# Substitutions in a minibinder against an Rpp14/Pop5 family protein

A methionine on one of the target's strands sits at the heart of this binding site, among helices and loops rich in hydrophobic side chains. The target is an Rpp14/Pop5 family protein from Nitrososphaeria, possibly a single domain, and the binder has 80 residues. All structures, and all verdicts on binding, are computed rather than measured.

Target sequence: MTLSKKKYRYVGIFLSDRLSLNKSTIIEEISGRYLGLFGSIDYNKAHIRIIKINDTPNTIVILKCRLESLTNTLISLSLINLELMVVSISGTLKQLKKKILIFLSYVSENQEGLTSNFRDS

Starting binder: QSEVFREALPELLALPKQPLSDSELYIRVAAFNFMKIFVKRGFEIEAVEIEYLSEDVARVRLRVRKDGKTRTVSQRFPLN

Predicted structure:
Amino acid sequence: MTLSKKKYRYVGIFLSDRLSLNKSTIIEEISGRYLGLFGSIDYNKAHIRIIKINDTPNTIVILKCRLESLTNTLISLSLINLELMVVSISGTLKQLKKKILIFLSYVSENQEGLTSNFRDS
Amino acid sequence: QSEVFREALPELLALPKQPLSDSELYIRVAAFNFMKIFVKRGFEIEAVEIEYLSEDVARVRLRVRKDGKTRTVSQRFPLN
Repeated sequence: MTLSKKKYRYVGIFLSDRLSLNKSTIIEEISGRYLGLFGSIDYNKAHIRIIKINDTPNTIVILKCRLESLTNTLISLSLINLELMVVSISGTLKQLKKKILIFLSYVSENQEGLTSNFRDS
Repeated sequence: QSEVFREALPELLALPKQPLSDSELYIRVAAFNFMKIFVKRGFEIEAVEIEYLSEDVARVRLRVRKDGKTRTVSQRFPLN
């Protein structure tokens, strides 16, 4: 067996709701879903951490987890009762931040998408 | 509403557990999240399409219906 380094992934998350969130609230939501679906042993292996929360101009959350737990982390995120969307995944924080900025430019240019009101109302 | 989420999530995440690249995993999750947002807003999802505009950009398009009206919404996502 080769000695392998633990590999991690960074996950960029866009929250379209106008929310006042802190790290503990987000961790509680993720851990509740993860524990309910996969149990505490698998949760403790995931090493889920919130790296950063930015509120300007939109709420962006950056999360870190182990690569082996990425799929379960994404499932858990997708089951949280919030308007959230995974918008980038990367092995490095630098590339993740770059992709997040590109995504935000797409949001600002899009008239009929994630943040728009419908014109036919 | 919950039926759409239960059925779509395993298929989007390749329930047979085939290996996915980060880009394939990401875009499937993004499409699911995008659908869920519109369901939470009261829409019915009639169709979802993932379009690869280039090696660096994908677009998820939803055909959604609410109050008898059908609309198309879309969002671009960086892939690489």

The binder's second helix lies across the target's Met85 and Val86. Its third strand runs past the target's Phe103, Tyr106 and Glu112, and its first helix touches the target's Ile75. Each variant carries one new binder substitution and is compared with the baseline, the best design so far.

## Lys40Met

Problem: Is the Lys40Met variant predicted to outperform the baseline?

Solution: No, predicted performance is on par. In the second helix, Lys40 rests against the target's Leu82 and Glu83. Methionine keeps both contacts and adds the target's Asn81, which suggests that the positive charge is dispensable. Lys40 stays.

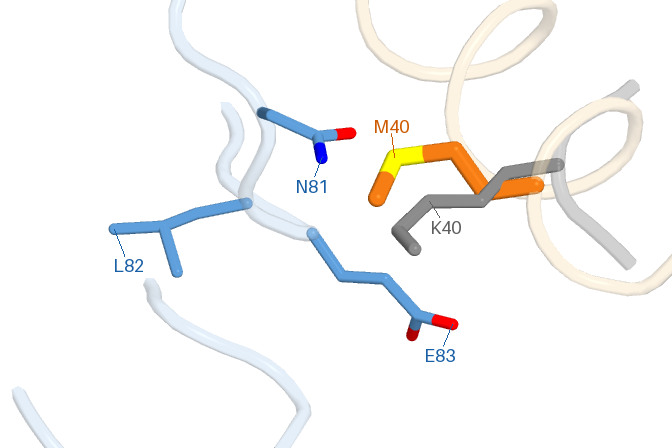
Lys40Met beside the target's Asn81, Leu82 and Glu83, with the old side chain gray, the new one orange and target residues blue. The close-ups each come from a single predicted structure, whose polar contacts are dashed; the text counts only contacts that most of the models share.

## Arg71Lys

Problem: Classify the predicted effect of Arg71Lys on binding as increased, decreased or unchanged.

Solution: Unchanged. In the third strand, Arg71 lies on the target's Phe118 and forms a salt bridge with its Asp120. Lysine instead pairs with the target's Glu112 and hydrogen-bonds to the Asn117 backbone. The binder's Phe38 and Val73 also leave Phe118, so gains and losses may cancel. Arg71 stays.

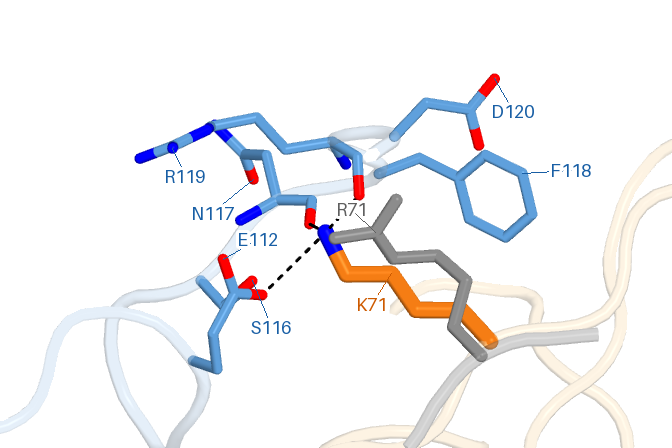
Arg71Lys with the target's Glu112, Asn117, Phe118 and Asp120.

## Tyr26Leu

Problem: Does the Tyr26Leu variant show enhanced predicted affinity over the baseline?

Solution: Yes, enhanced. In the second helix, Tyr26 covers the target's strand from Val86 to Ile89 and hydrogen-bonds to the Val87 backbone. Leucine covers the same four residues without that bond.

The binder's Asp22, Asn33 and Phe77 gain contacts with the target's Ile89, Leu84 and Val87, respectively, while Lys40 and Arg41 lose some packing on the target's loop. The smaller, nonpolar side chain plausibly lets the binder settle closer to this largely hydrophobic strand. This variant becomes the baseline.

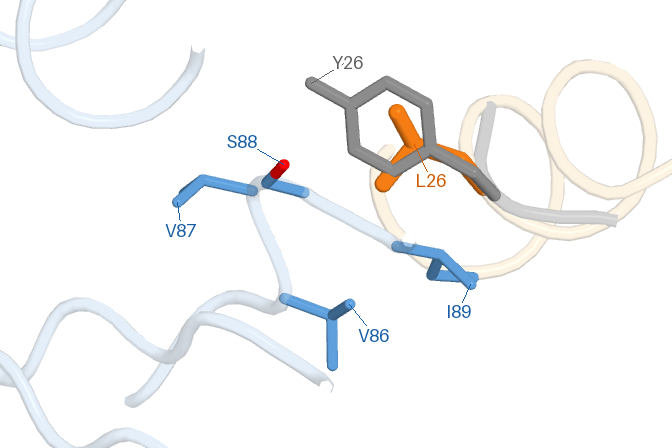
Tyr26Leu against the target's Val86, Val87, Ser88 and Ile89.

## Arg76Lys

Problem: Is it correct that Arg76Lys outperforms the baseline in predicted binding?

Solution: Incorrect; the two are level. At this third-strand position, both side chains lean on the target's Tyr106 and form a salt bridge with its Glu109, as might be expected of two long, positive residues. Arg76 is retained.

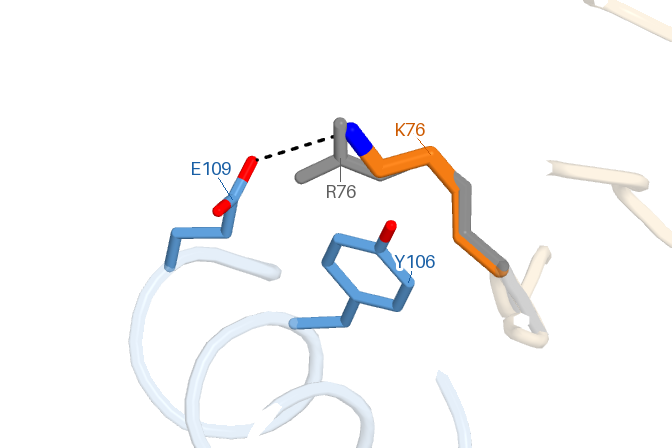
Arg76Lys with the target's Tyr106 and Glu109.

## Arg71Lys alongside Leu26

Problem: With Leu26 in place, does Arg71Lys increase, decrease or preserve predicted binding?

Solution: It preserves it. In this baseline, Arg71 only grazes the target's Arg119, and lysine merely brushes its Asn117 and Phe118. Neither earlier salt bridge appears, so those pairings seem easily lost. The baseline stands.

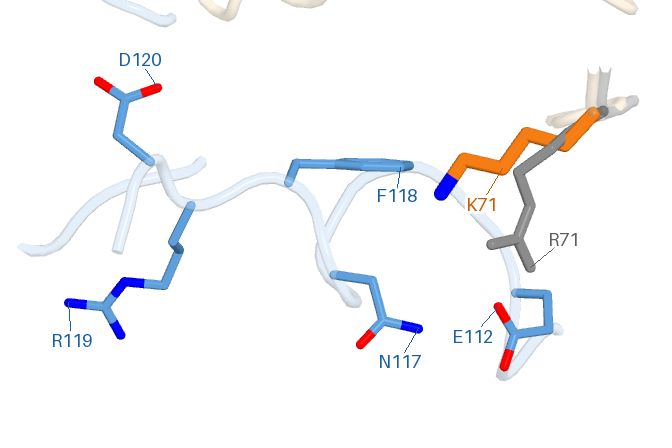
Arg71Lys near the target's Asn117, Phe118 and Arg119.

## Phe43Met

Problem: Is the Phe43Met variant expected to bind more tightly than the baseline?

Solution: No, comparably. Phe43, in a binder loop, has no consistent target contact in this baseline. Flexible methionine reaches the target's Phe118, but this peripheral contact apparently adds little. Phe43 stays.

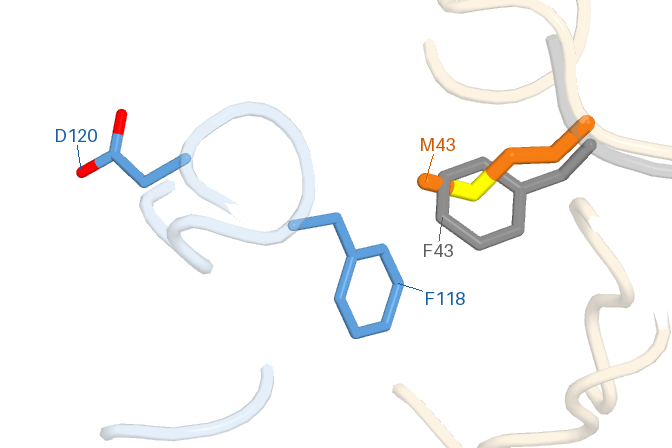
Phe43Met near the target's Phe118 and Asp120.

## Arg71Phe

Problem: Is it correct that Arg71Phe binds better than the baseline in the model?

Solution: Incorrect; they are on par. Where arginine skims the target's Arg119, phenylalanine settles against its Phe118. However, the binder's Ser74 loses its backbone hydrogen bonds to the target's Asn110 and Glu112, and Val73 leaves Glu112. These losses may offset the aromatic contact. Arg71 remains.

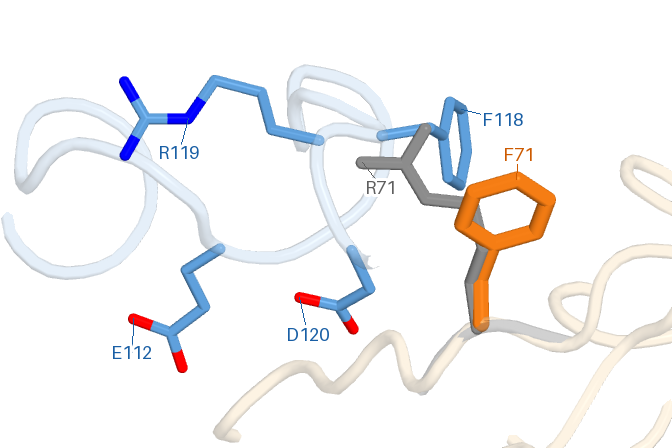
Arg71Phe with the target's Glu112, Phe118 and Arg119.

## Leu13Asp

Problem: Classify the predicted effect of Leu13Asp on binding.

Solution: Unchanged. Leu13, in the first helix, touches the target's Ile75, whereas aspartate finds no lasting partner. A charge is a poor match for isoleucine, so the tolerance suggests that this contact carries little weight. Leu13 is kept.

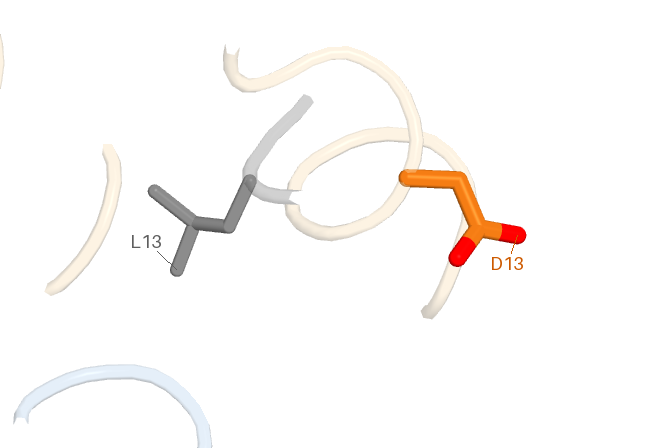
Leu13Asp, with the old binder laid onto the new pose and no target residue close enough to draw.

## Ser74Ala

Problem: Does Ser74Ala enhance predicted affinity over the baseline?

Solution: No, it is comparable. Ser74, in the third strand, makes backbone hydrogen bonds with the target's Asn110 and Glu112. Alanine only lightly touches the target's Glu112 and Leu114. The bonds therefore seem expendable, which may also mean that their loss costs Arg71Phe little. Ser74 stays.

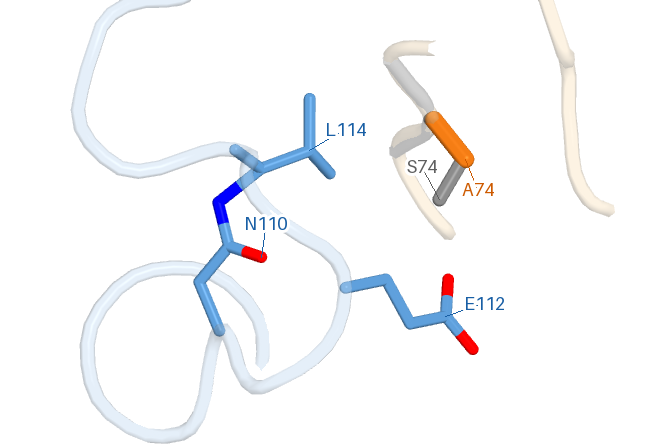
Ser74Ala near the target's Asn110, Glu112 and Leu114.

## Glu3Pro

Problem: Is it correct that Glu3Pro outperforms the baseline in predicted binding?

Solution: Correct; it outperforms it. Neither side chain, at the start of the first helix, makes steady contact with the target. Farther along, however, the binder's Leu12 gains the target's Ser78 and Leu79, and Pro16 gains its Thr71.

Proline restricts the backbone and is often comfortable in a helix's first turn. It may help position this helix, although the contacts do not establish how. This variant, with Pro3 and Leu26, becomes the baseline.

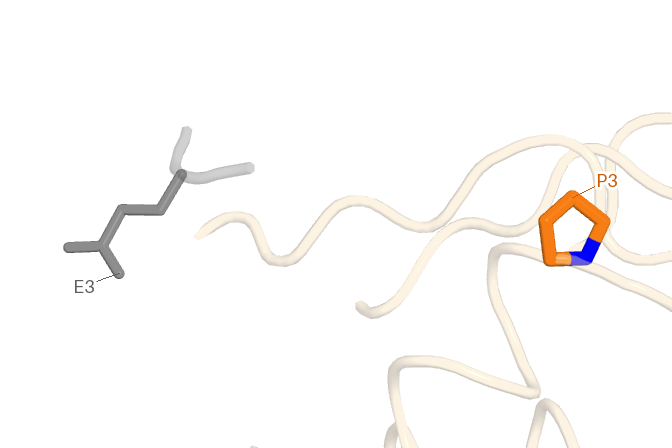
Glu3Pro, with the old binder overlaid on the new pose and no target residue near enough to draw.

## Ile37Val

Problem: Is predicted binding increased, decreased or unchanged by Ile37Val?

Solution: Unchanged. In the second helix, Ile37 contacts the target's Glu83 and Leu114. Valine holds both and adds the target's Met85, while the binder's Phe34 gains the target's Gly113. Either branched, nonpolar side chain seems to fit. Ile37 is retained.

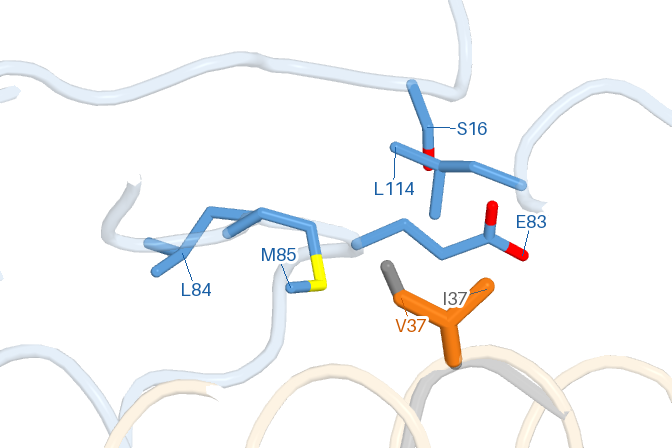
Ile37Val with the target's Glu83, Met85 and Leu114.

## Pro16Thr

Problem: Does the Pro16Thr variant show higher predicted affinity than the baseline?

Solution: No, it is similar. Pro16, in the first helix, sits against the target's Thr71 and Ile75. Threonine only brushes these and the target's Phe38 and Asn72, so close packing here appears optional. Pro16 stays.

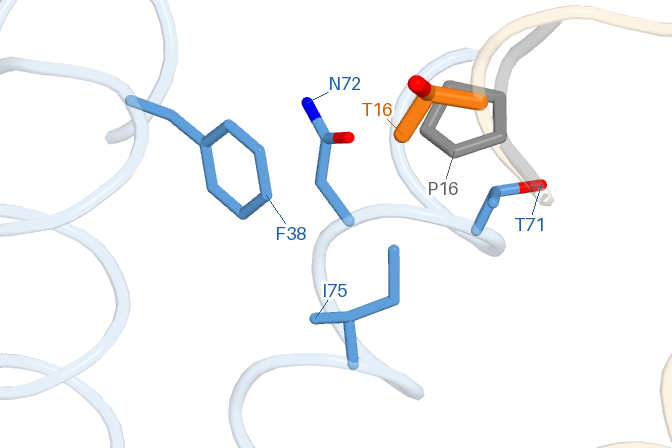
Pro16Thr near the target's Phe38, Thr71, Asn72 and Ile75.

## Lys40Leu

Problem: Is it correct that Lys40Leu is predicted to beat the baseline?

Solution: Incorrect; it ties. Lys40 now hydrogen-bonds to the target's Asn81, and leucine trades this for packing on its Leu82 and Glu83. The binder's Lys36 gains hydrogen bonds to the target backbone, while its Asn33 loses the target's Leu84 and its Leu79 loses a bond to the target's Lys99. The changes may balance, and Lys40 remains.

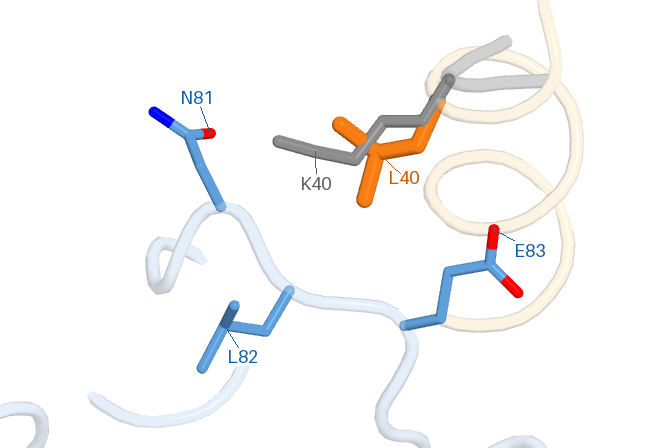
Lys40Leu beside the target's Asn81, Leu82 and Glu83.

## Lys40Ser

Problem: Classify the predicted effect of Lys40Ser on binding.

Solution: Unchanged. Serine hydrogen-bonds to the target's Glu83 in place of lysine's bond to Asn81. With methionine and leucine also tolerated, this position appears indifferent to both length and polarity. The baseline stands.

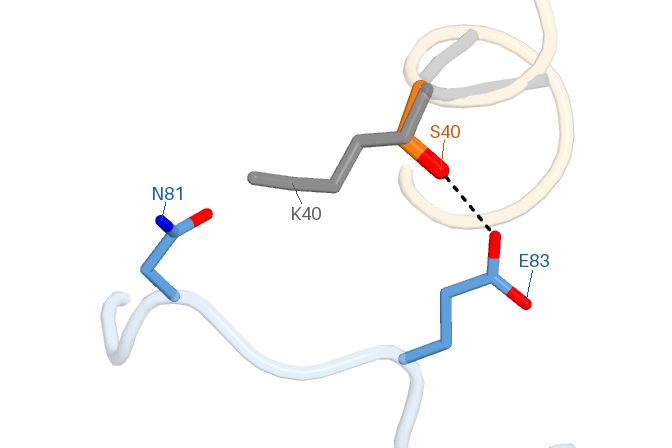
Lys40Ser with the target's Asn81 and Glu83.

## Leu12Arg

Problem: Does Leu12Arg show enhanced predicted affinity over the baseline?

Solution: No, diminished. From the first helix, Leu12 nestles against the target's Ile75, Ser78 and Leu79. Arginine makes no stable contact. The binder's Pro16 also loses the target's Thr71 and Ile75, and Leu25 loses Thr71. A long, charged side chain probably suits this mostly nonpolar patch poorly and loosens the surrounding packing. Leu12 is kept.

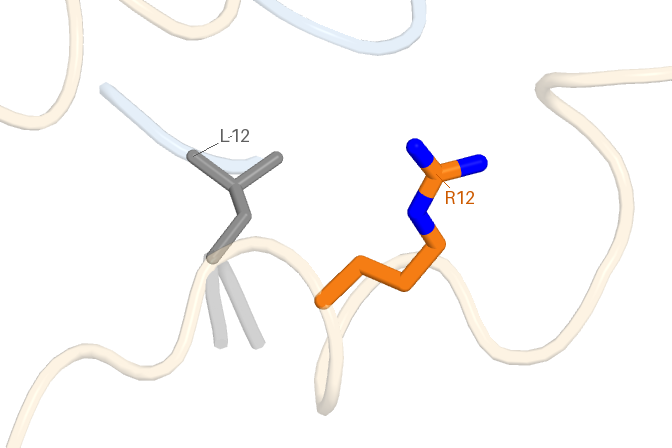
Leu12Arg, with the old binder superimposed on the new pose and no target residue within drawing range.

## Arg76Asn

Problem: Is it correct that Arg76Asn outperforms the baseline in modelled binding?

Solution: Incorrect; performance is on par. Asparagine keeps arginine's contact with the target's Tyr106 but lacks the salt bridge to its Glu109. Since arginine, lysine and asparagine all serve, the charge pair seems unnecessary. Arg76 stays.

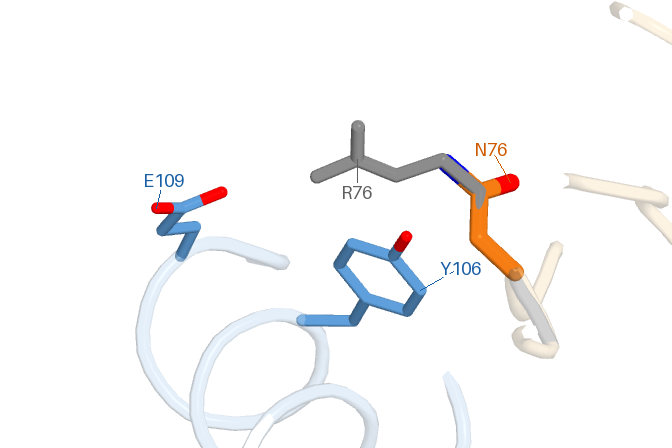
Arg76Asn with the target's Tyr106 and Glu109.

## The resulting design

The best design combines Glu3Pro and Tyr26Leu. It is predicted to bind far better than the starting binder, with a confidently modelled interface.

Final binder: QSPVFREALPELLALPKQPLSDSELLIRVAAFNFMKIFVKRGFEIEAVEIEYLSEDVARVRLRVRKDGKTRTVSQRFPLN

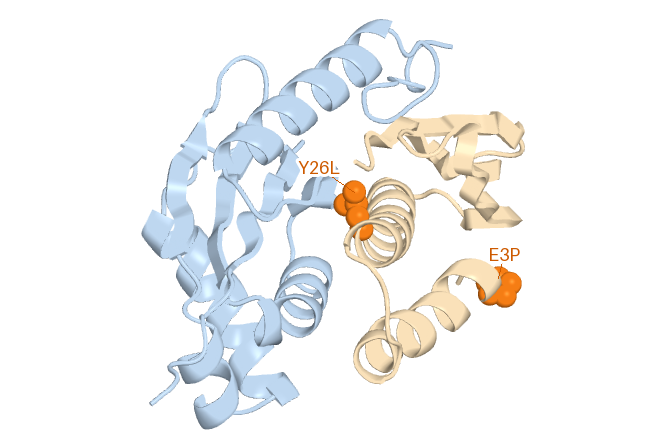
The final complex, with the target pale blue, the binder pale orange and side chains that differ from the start as orange spheres.

## What this target wants

The predictions favor well-fitted nonpolar side chains at two binder positions. At 26, leucine does better than tyrosine against the target's Val86 to Ile89. At 12, leucine suits the target's Ile75 and Leu79, and arginine is best avoided. Away from the interface, proline is favored over glutamate at 3.

Other modelled contacts support the interface but are untested by substitution. The binder's Leu25, Val29, Phe32, Phe34, Phe77 and Pro78 provide hydrophobic packing across the target's Leu74, Leu79, Met85 and Phe103. Its Asn33 and Lys36 supply hydrogen bonds, while Asp22 and Arg41 pair with the target's Arg9 and Glu83.

Binder position 37 accepts isoleucine or valine, and positions 13, 16, 40, 43, 71, 74 and 76 tolerate every replacement tried. The predictions give little reason to chase extra contacts at these sites, and favor preserving the hydrophobic fit of the two helices.